Target, the DUF7344 domain-containing protein from Natrarchaeobius: MNDRSVSVSELREADLDHSVEELLRLFSDPSVRATIRWLYERPDTTIDELASVIVAEQAADEATIATESEYERERIRLHHVVLPRLDDHDMITYEYDSGTVTETDIHEAIRSFLGVDTDERPS
Starting binder: MKKKKLSKKMEEALESLRENLGGTEEYERISKQLLEQAEKGNDWIAYKSAAIYIEKKFPGVKFPIIN

Predicted starting complex, target first:
């Protein structure tokens, strides 16, 4: 997702360790964006909590109640795809033995680009 | 055979749905889905789903979530 050209410019100017093209590909995944959004409010979480929040938000958009099958499928995808990608980009630390997910270094420009750094700070 | 006892959180979710959506077709539909998931033993995911649904539908209503 790319909301505004000025936000892309801010991303380029932030002197990040990753190219803008890499980041835009990473952020194209709705589960990646949802994970970063959740970590802004809960910088220490678990894969179980993330999977539950993601499927509940998707179900709410469809005016339904999430099922265990949807939760399990999302948890599997987080484990094999989403969380390893975020870990590989040094944005989180994913401890697969415990299932813990901790924000490591999510730059302010990334939060601004994704629209998550309003007045909802984790303190 | 006895029916499974609903958790306290599930009972709170059903009461919040009734208070906010009672008397509507939406209440009947969502409460039925919620109870179906609870009967399968998925109380916690169903509770979280209902909480997020209510907060999105009624932004001024705070529903106790995982904390």
Structures and outcomes alike are computed here: a model's judgment of each interface, not a laboratory measurement, settles every answer.

The starting binder is the first incumbent. Its Trp44, on helix 3, packs against the target's Ser52 and Tyr71, and its Ile52, further along that helix, packs against the target's Ala56 and Glu57. Does the variant with tryptophan 44 to phenylalanine and isoleucine 52 to valine weaken or strengthen the association of the binder with the target?

Prediction: it does neither, and the incumbent stays. Both new side chains keep the contacts of the old ones. Each mutation trims a side chain but leaves it apolar, which probably explains the level result.

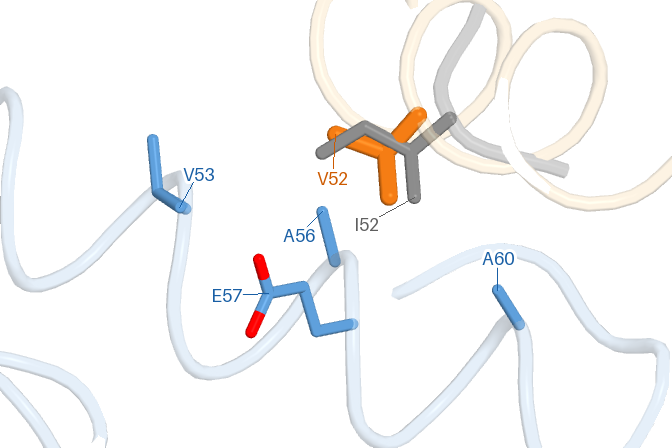
Close-up of isoleucine 52 to valine beside the target's Val53, Ala56, Glu57 and Ala60, with the old side chain gray, the new one orange and the target blue. These views use one predicted model apiece and draw its polar contacts as dashes; the text counts only contacts that most of the models share.

The next round turns to the end of helix 3, where the binder's Lys56 forms a salt bridge with the target's Asp61, and to the last residue, Asn67, which only grazes the target's Arg42. True or false: lysine 56 to phenylalanine with asparagine 67 to valine would boost the binder's affinity for the target.

Prediction: false; affinity goes down, and by a lot. The incumbent stays. The model no longer places the complex with confidence, so no new contacts can be read. Phenylalanine carries no charge and cannot replace the salt bridge, a likely part of the loss.

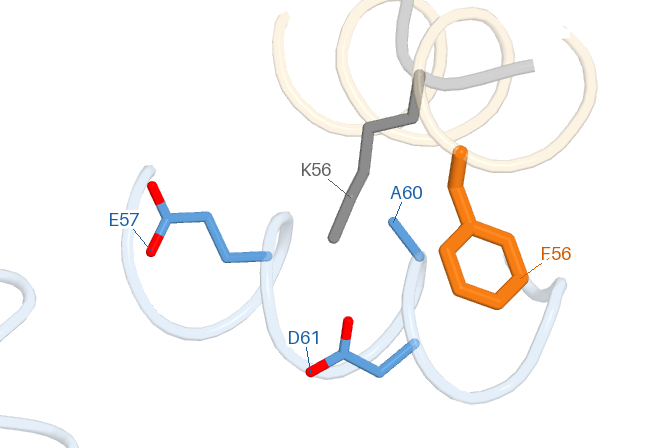
Close-up of lysine 56 to phenylalanine, with the target's Glu57, Ala60 and Asp61.

Now take the binder's Leu34, on helix 2, which packs against the target's Ile65, and Ile66, in the tail, which has no steady contact. Might the variant with leucine 34 to valine and isoleucine 66 to phenylalanine be expected to bind the target more poorly?

Prediction: no; it should bind far better, and it becomes the incumbent. Val34 still packs on Ile65, while Phe66 packs against the target's Trp38, Arg42 and Glu49. The binder's Ile52 and Ile65 now reach Trp38 too, and the backbone of Asn67 hydrogen-bonds to Glu49. The larger aromatic side chain probably helps the tail settle, though the two mutations are not tested apart.

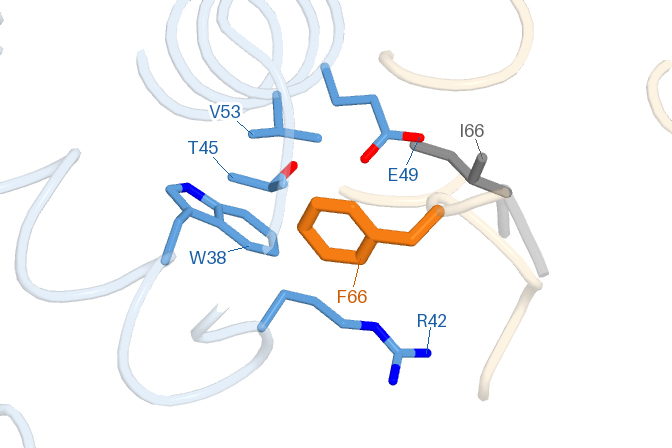
Close-up of isoleucine 66 to phenylalanine, with the target's Trp38, Arg42, Thr45, Glu49 and Val53.

Phe66 is now in place on Trp38, Arg42 and Glu49 of the target. The binder's Ala46, on helix 3, just brushes the target's Ile65. Suppose alanine 46 to leucine and phenylalanine 66 to tyrosine were present. Would this binder become a poorer binder of the target?

Prediction: yes, a much poorer one; the incumbent stays. No confident complex emerges. Tyrosine adds a polar hydroxyl to a ring that was packing well, which may hurt, but leucine 46 could share the blame.

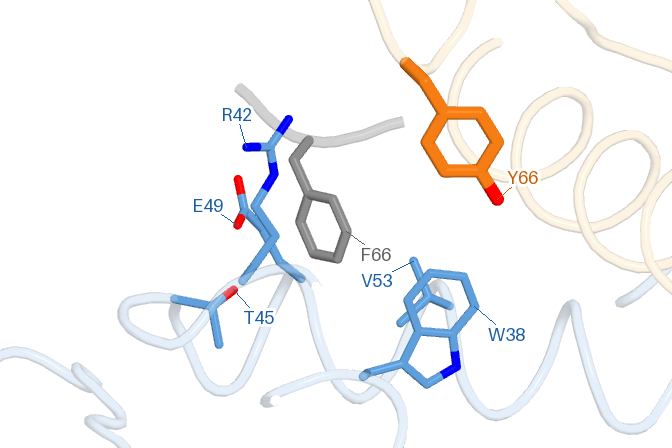
Close-up of phenylalanine 66 to tyrosine, laid onto the earlier design's pose, with the target's Trp38, Arg42, Thr45, Glu49 and Val53.

In the incumbent, Gln33 on helix 2 contacts the target's Thr64 and Ile65, with hydrogen bonds to Thr64 and to the backbone of Ile65. The binder's Ile52 now spans the target's Trp38, Val53, Ala56 and Glu57. Does pairing glutamine 33 to glutamate with isoleucine 52 to valine make this binder stickier to the target?

Prediction: no, far less sticky, so the incumbent stays. Glu33 keeps both hydrogen bonds, but Val52 touches only Ala56 and Glu57. In the tail, Ile65 loses Trp38, Phe66 loses Arg42 and Asn67 loses its bond to Glu49. Valine's smaller size may cost it the reach to Trp38, a contact that was absent when this mutation was first tried.

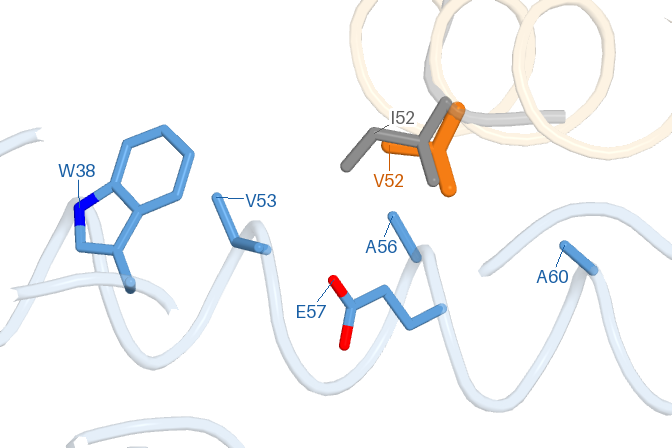
Close-up of isoleucine 52 to valine, with the target's Trp38, Val53, Ala56, Glu57 and Ala60.

Two helix 2 residues come next: the binder's Val34, packed on the target's Ile65, and Gln37, packed on the target's Thr67. How would valine 34 to asparagine plus glutamine 37 to serine change the binder's engagement with the target?

Prediction: it weakens engagement severely, and the incumbent stays. The complex has no dependable pose. Serine is much shorter than glutamine and may not reach Thr67, but the pair cannot be separated.

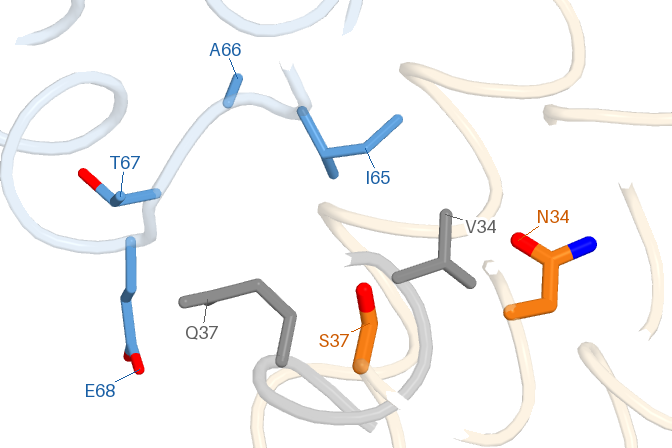
Close-up of glutamine 37 to serine and valine 34 to asparagine, with the target's Ile65, Ala66, Thr67 and Glu68.

Gln33 returns, with its hydrogen bonds to Thr64 and the backbone of Ile65 on the target. It is joined by the binder's Lys48, on helix 3, which hydrogen-bonds to the target's Ser52. Does the variant with glutamine 33 to tryptophan and lysine 48 to phenylalanine weaken or strengthen the association of the binder with the target?

Prediction: it weakens it greatly; the incumbent stays. The model cannot settle on a binding arrangement. Phenylalanine's side chain cannot hydrogen-bond to Ser52 as lysine does, a plausible contributor.

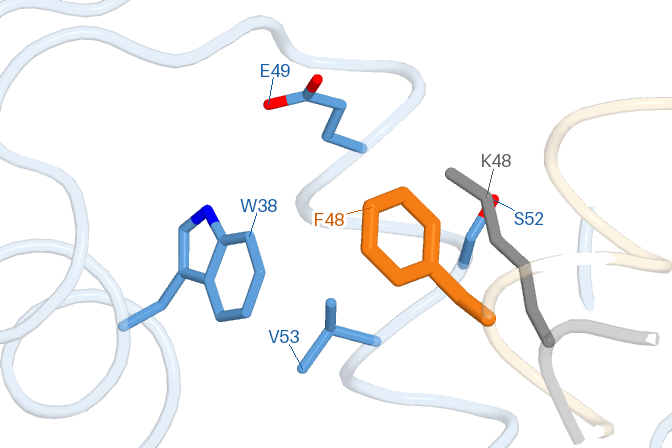
Close-up of lysine 48 to phenylalanine, with the target's Trp38, Glu49, Ser52 and Val53.

In this round the binder's Ala50, on helix 3, lies at the fringe of the target's Ile65, and Phe66 again holds Trp38, Arg42 and Glu49. True or false: alanine 50 to isoleucine with phenylalanine 66 to tyrosine would boost the binder's affinity for the target.

Prediction: false; affinity drops sharply, and the incumbent stays. Ile50 still only skims Ile65, and Tyr66 keeps Glu49 alone. Ser49 loses Ala56 and Ala66, and Ile52 loses Trp38. Tyrosine's added polarity may again disfavor the packing, though isoleucine's extra bulk is also in play.

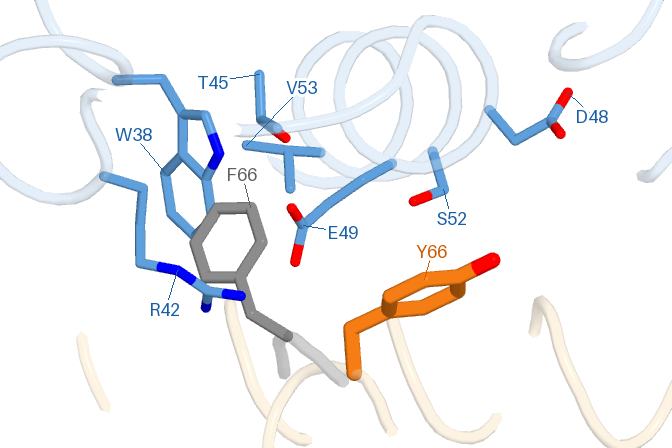
Close-up of phenylalanine 66 to tyrosine, with the target's Trp38, Arg42, Glu49, Ser52 and Val53 among the residues drawn.

Consider Ile52 once more, packed on the target's Trp38, Val53, Ala56 and Glu57, along with Asn67, whose backbone hydrogen-bonds to Glu49. Might the variant with isoleucine 52 to glutamine and asparagine 67 to aspartate be expected to bind the target more poorly?

Prediction: yes, much poorer binding is expected, and the incumbent stays. Gln52 retains only Ala56, and Asp67 has no steady contact. Lys56 gains Ala60, but Ile65 loses Trp38 and Lys48 loses its bond to Ser52. A polar side chain probably suits the apolar surface around Trp38 and Val53 less well.

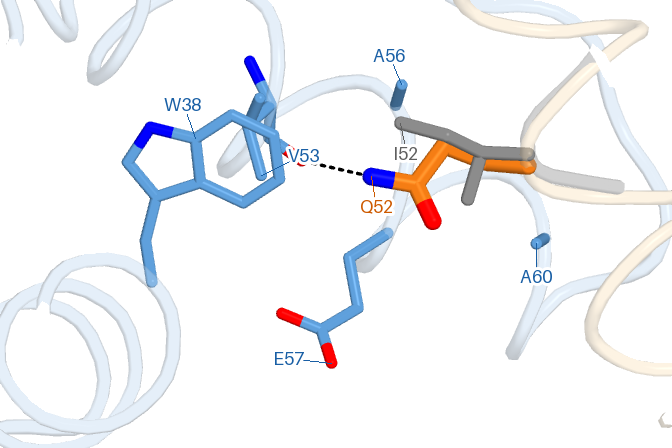
Close-up of isoleucine 52 to glutamine, with the target's Trp38, Val53, Ala56, Glu57 and Ala60.

Two aromatic residues are now at stake: the binder's Trp44, resting on the target's Tyr71, and Phe66, on Trp38, Arg42 and Glu49. Suppose tryptophan 44 to leucine and phenylalanine 66 to methionine were present. Would this binder become a poorer binder of the target?

Prediction: yes, a far poorer one; the incumbent stays. Leu44 has no steady contact and Met66 only grazes Arg42. Ile45 picks up Tyr71 and Lys48 a salt bridge with Glu49, yet Ile52 and Ile65 both lose Trp38. Neither replacement has an aromatic ring, which may explain the lost packing.

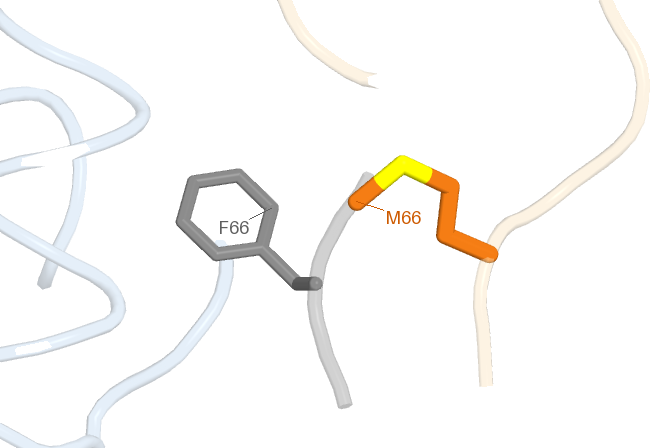
Close-up of phenylalanine 66 to methionine, the old binder laid onto the new pose, with no target residue close enough to be drawn.

On helix 3, the binder's Ile45 packs on the target's Ser52 and Ala66. Ser49 touches Ala56, Ile65 and Ala66, and hydrogen-bonds to the backbone of Ala66. Does combining isoleucine 45 to leucine with serine 49 to alanine make this binder stickier to the target?

Prediction: no, much less sticky, and the incumbent stays. No trustworthy pose remains. Alanine lacks the hydroxyl that serine uses for its hydrogen bond, a likely cost.

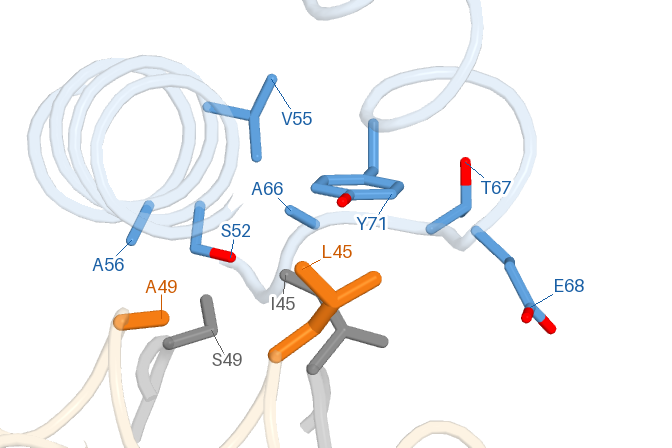
Close-up of isoleucine 45 to leucine and serine 49 to alanine, with the target's Ser52, Ala56, Ala66, Thr67 and Tyr71 among the residues drawn.

Ser49, with that same bond to the backbone of Ala66, is paired this time with Phe66 on Trp38, Arg42 and Glu49. How would serine 49 to lysine plus phenylalanine 66 to tyrosine change the binder's engagement with the target?

Prediction: it weakens engagement drastically; the incumbent stays. The predicted complex is too uncertain to read. Lysine is long and charged where a small side chain sat against alanines, which probably fits poorly.

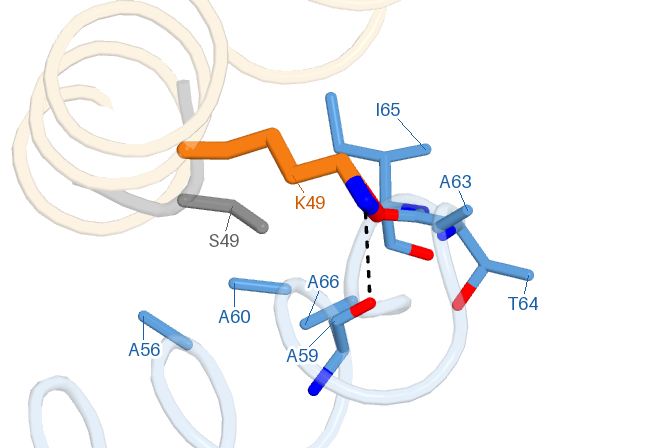
Close-up of serine 49 to lysine, with the target's Ala56, Ala60, Ala63, Ile65 and Ala66 among the residues drawn.

Back to the binder's Ile45, on the target's Ser52 and Ala66, and Lys48, hydrogen-bonded to Ser52. Does the variant with isoleucine 45 to glutamate and lysine 48 to arginine weaken or strengthen the association of the binder with the target?

Prediction: it weakens it by a wide margin, so the incumbent stays. Confidence in the pose is lost. Lysine to arginine preserves positive charge, whereas glutamate puts a negative charge in place of an apolar side chain, perhaps the harsher change.

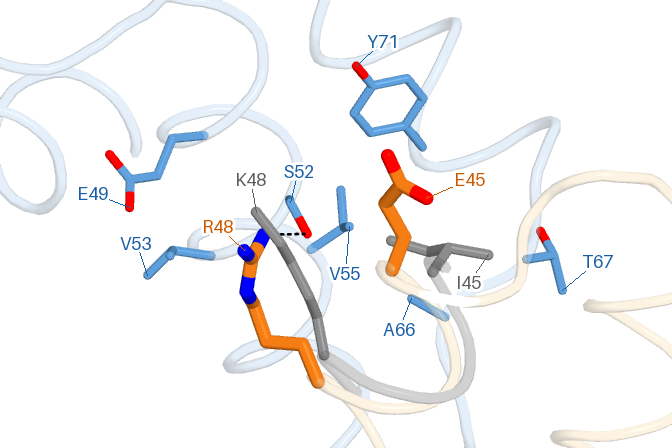
Close-up of isoleucine 45 to glutamate and lysine 48 to arginine, with the target's Glu49, Ser52, Val53, Ala66 and Tyr71 among the residues drawn.

Ile45 appears again with its contacts to Ser52 and Ala66, now beside Phe66 on Trp38, Arg42 and Glu49. True or false: isoleucine 45 to asparagine with phenylalanine 66 to leucine would boost the binder's affinity for the target.

Prediction: false; affinity falls steeply, and the incumbent stays. Asn45 hydrogen-bonds to Ser52 and packs on Tyr71, but Leu66 has no steady contact. Val34 loses Ile65 and Trp44 loses Tyr71. Leucine is apolar but not aromatic, which may be why the tail lets go.

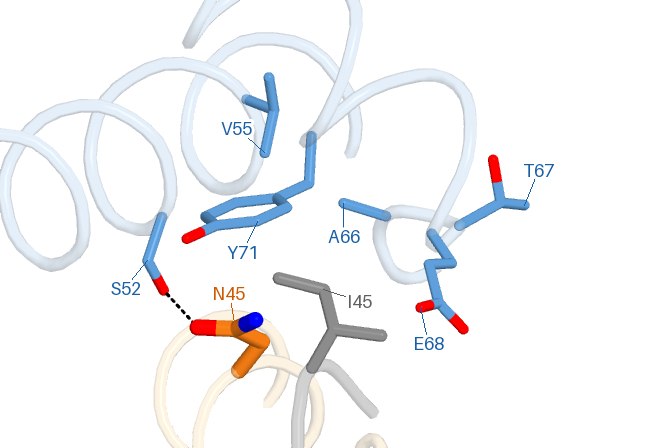
Close-up of isoleucine 45 to asparagine, with the target's Ser52, Val55, Ala66, Thr67, Glu68 and Tyr71.

The binder's Asn20, on helix 1, has no steady contact with the target, while Val34 packs on Ile65. Might the variant with asparagine 20 to arginine and valine 34 to serine be expected to bind the target more poorly?

Prediction: no; it should bind better, and it becomes the new incumbent. Arg20 still touches nothing steadily, and Ser34 only skims Ile65. Elsewhere, Glu26 gains packing on Ala63 and Gln37 gains a hydrogen bond to the backbone of Glu68, while Ile30 loses Thr64 and Ser49 loses Ala66. These mixed contacts do not clearly explain the gain.

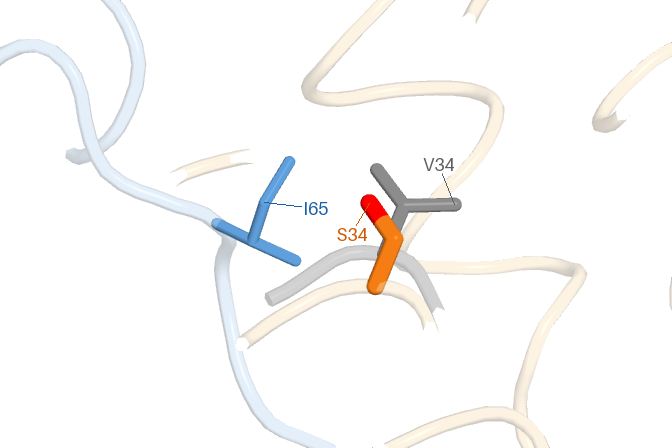
Close-up of valine 34 to serine, with the target's Ile65.

In the new incumbent, the binder's Lys48 still hydrogen-bonds to the target's Ser52, and Ile65, in the tail, packs on Trp38. Suppose lysine 48 to valine and isoleucine 65 to tyrosine were present. Would this binder become a poorer binder of the target?

Prediction: yes, a far poorer one; the incumbent stays. Val48 packs on Ser52 and Val53, and Tyr65 merely brushes Trp38 and Arg42. Gln37 loses its bond to the backbone of Glu68. Valine's side chain cannot hydrogen-bond to Ser52, one possible cause.

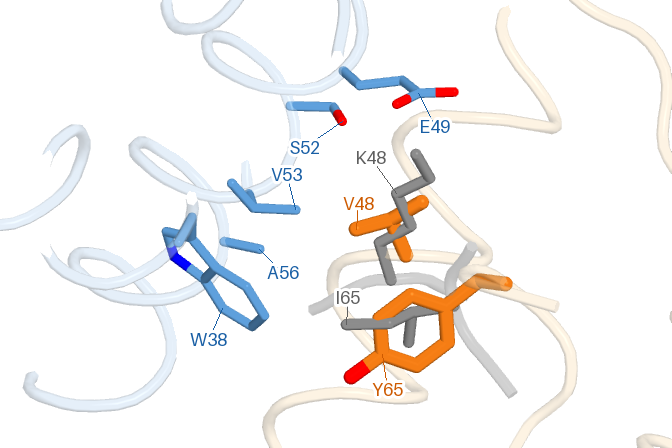
Close-up of lysine 48 to valine and isoleucine 65 to tyrosine, with the target's Trp38, Glu49, Ser52, Val53 and Ala56.

This round pairs the binder's Ile52, on Trp38, Val53, Ala56 and Glu57 of the target, with Lys56, in its salt bridge to Asp61. Does combining isoleucine 52 to arginine with lysine 56 to isoleucine make this binder stickier to the target?

Prediction: no, much less sticky, and the incumbent stays. Arg52 forms a salt bridge with Glu57 but loses Trp38 and Val53, and Ile56 scarcely meets Ala60. One salt bridge appears as another goes, since isoleucine has no charge to offer Asp61; the lost apolar packing may tip the balance.

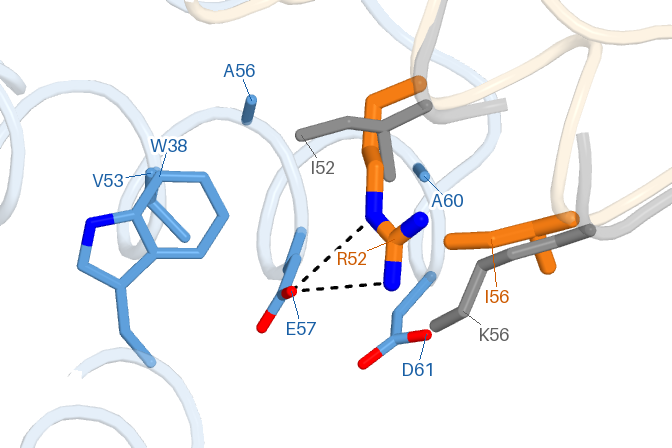
Close-up of isoleucine 52 to arginine and lysine 56 to isoleucine, with the target's Trp38, Val53, Ala56, Glu57, Ala60 and Asp61.

The best design overall is therefore the incumbent that carries arginine 20, serine 34 and phenylalanine 66, predicted to be far better than the start.
Final binder: MKKKKLSKKMEEALESLRERLGGTEEYERISKQSLEQAEKGNDWIAYKSAAIYIEKKFPGVKFPIFN

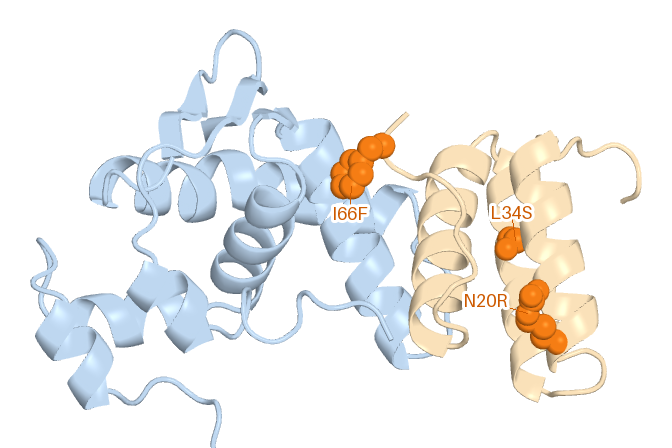
The whole final complex, target pale blue and binder pale orange, with the side chains that differ from the start as orange spheres.

What does this target want from a binder? The predictions favor an apolar, aromatic tail: phenylalanine at 66 against Trp38, with isoleucine at 65 beside it. Tyrosine, methionine and leucine at 66 all appear in losing pairs. On helix 3, they favor isoleucine at 52 to cover Trp38, Val53 and Ala56; valine holds level before the tail engages but sits in a losing pair afterward, as do glutamine and arginine. Isoleucine at 45, a small serine at 49, and lysines at 48 and 56, facing Ser52 and Asp61, also look worth keeping. An aromatic residue at 44 suits Tyr71. On helix 2, glutamines at 33 and 37 serve the loop from Thr64 to Thr67 and the neighboring Glu68, whereas position 34 accepts valine or serine in improving pairs.

The predictions advise against polar or charged replacements at 45 and 52, uncharged ones at 56, and added bulk at 46, 49 or 50. Every round changes two residues at once, so each of these lessons is a lean, not a proof.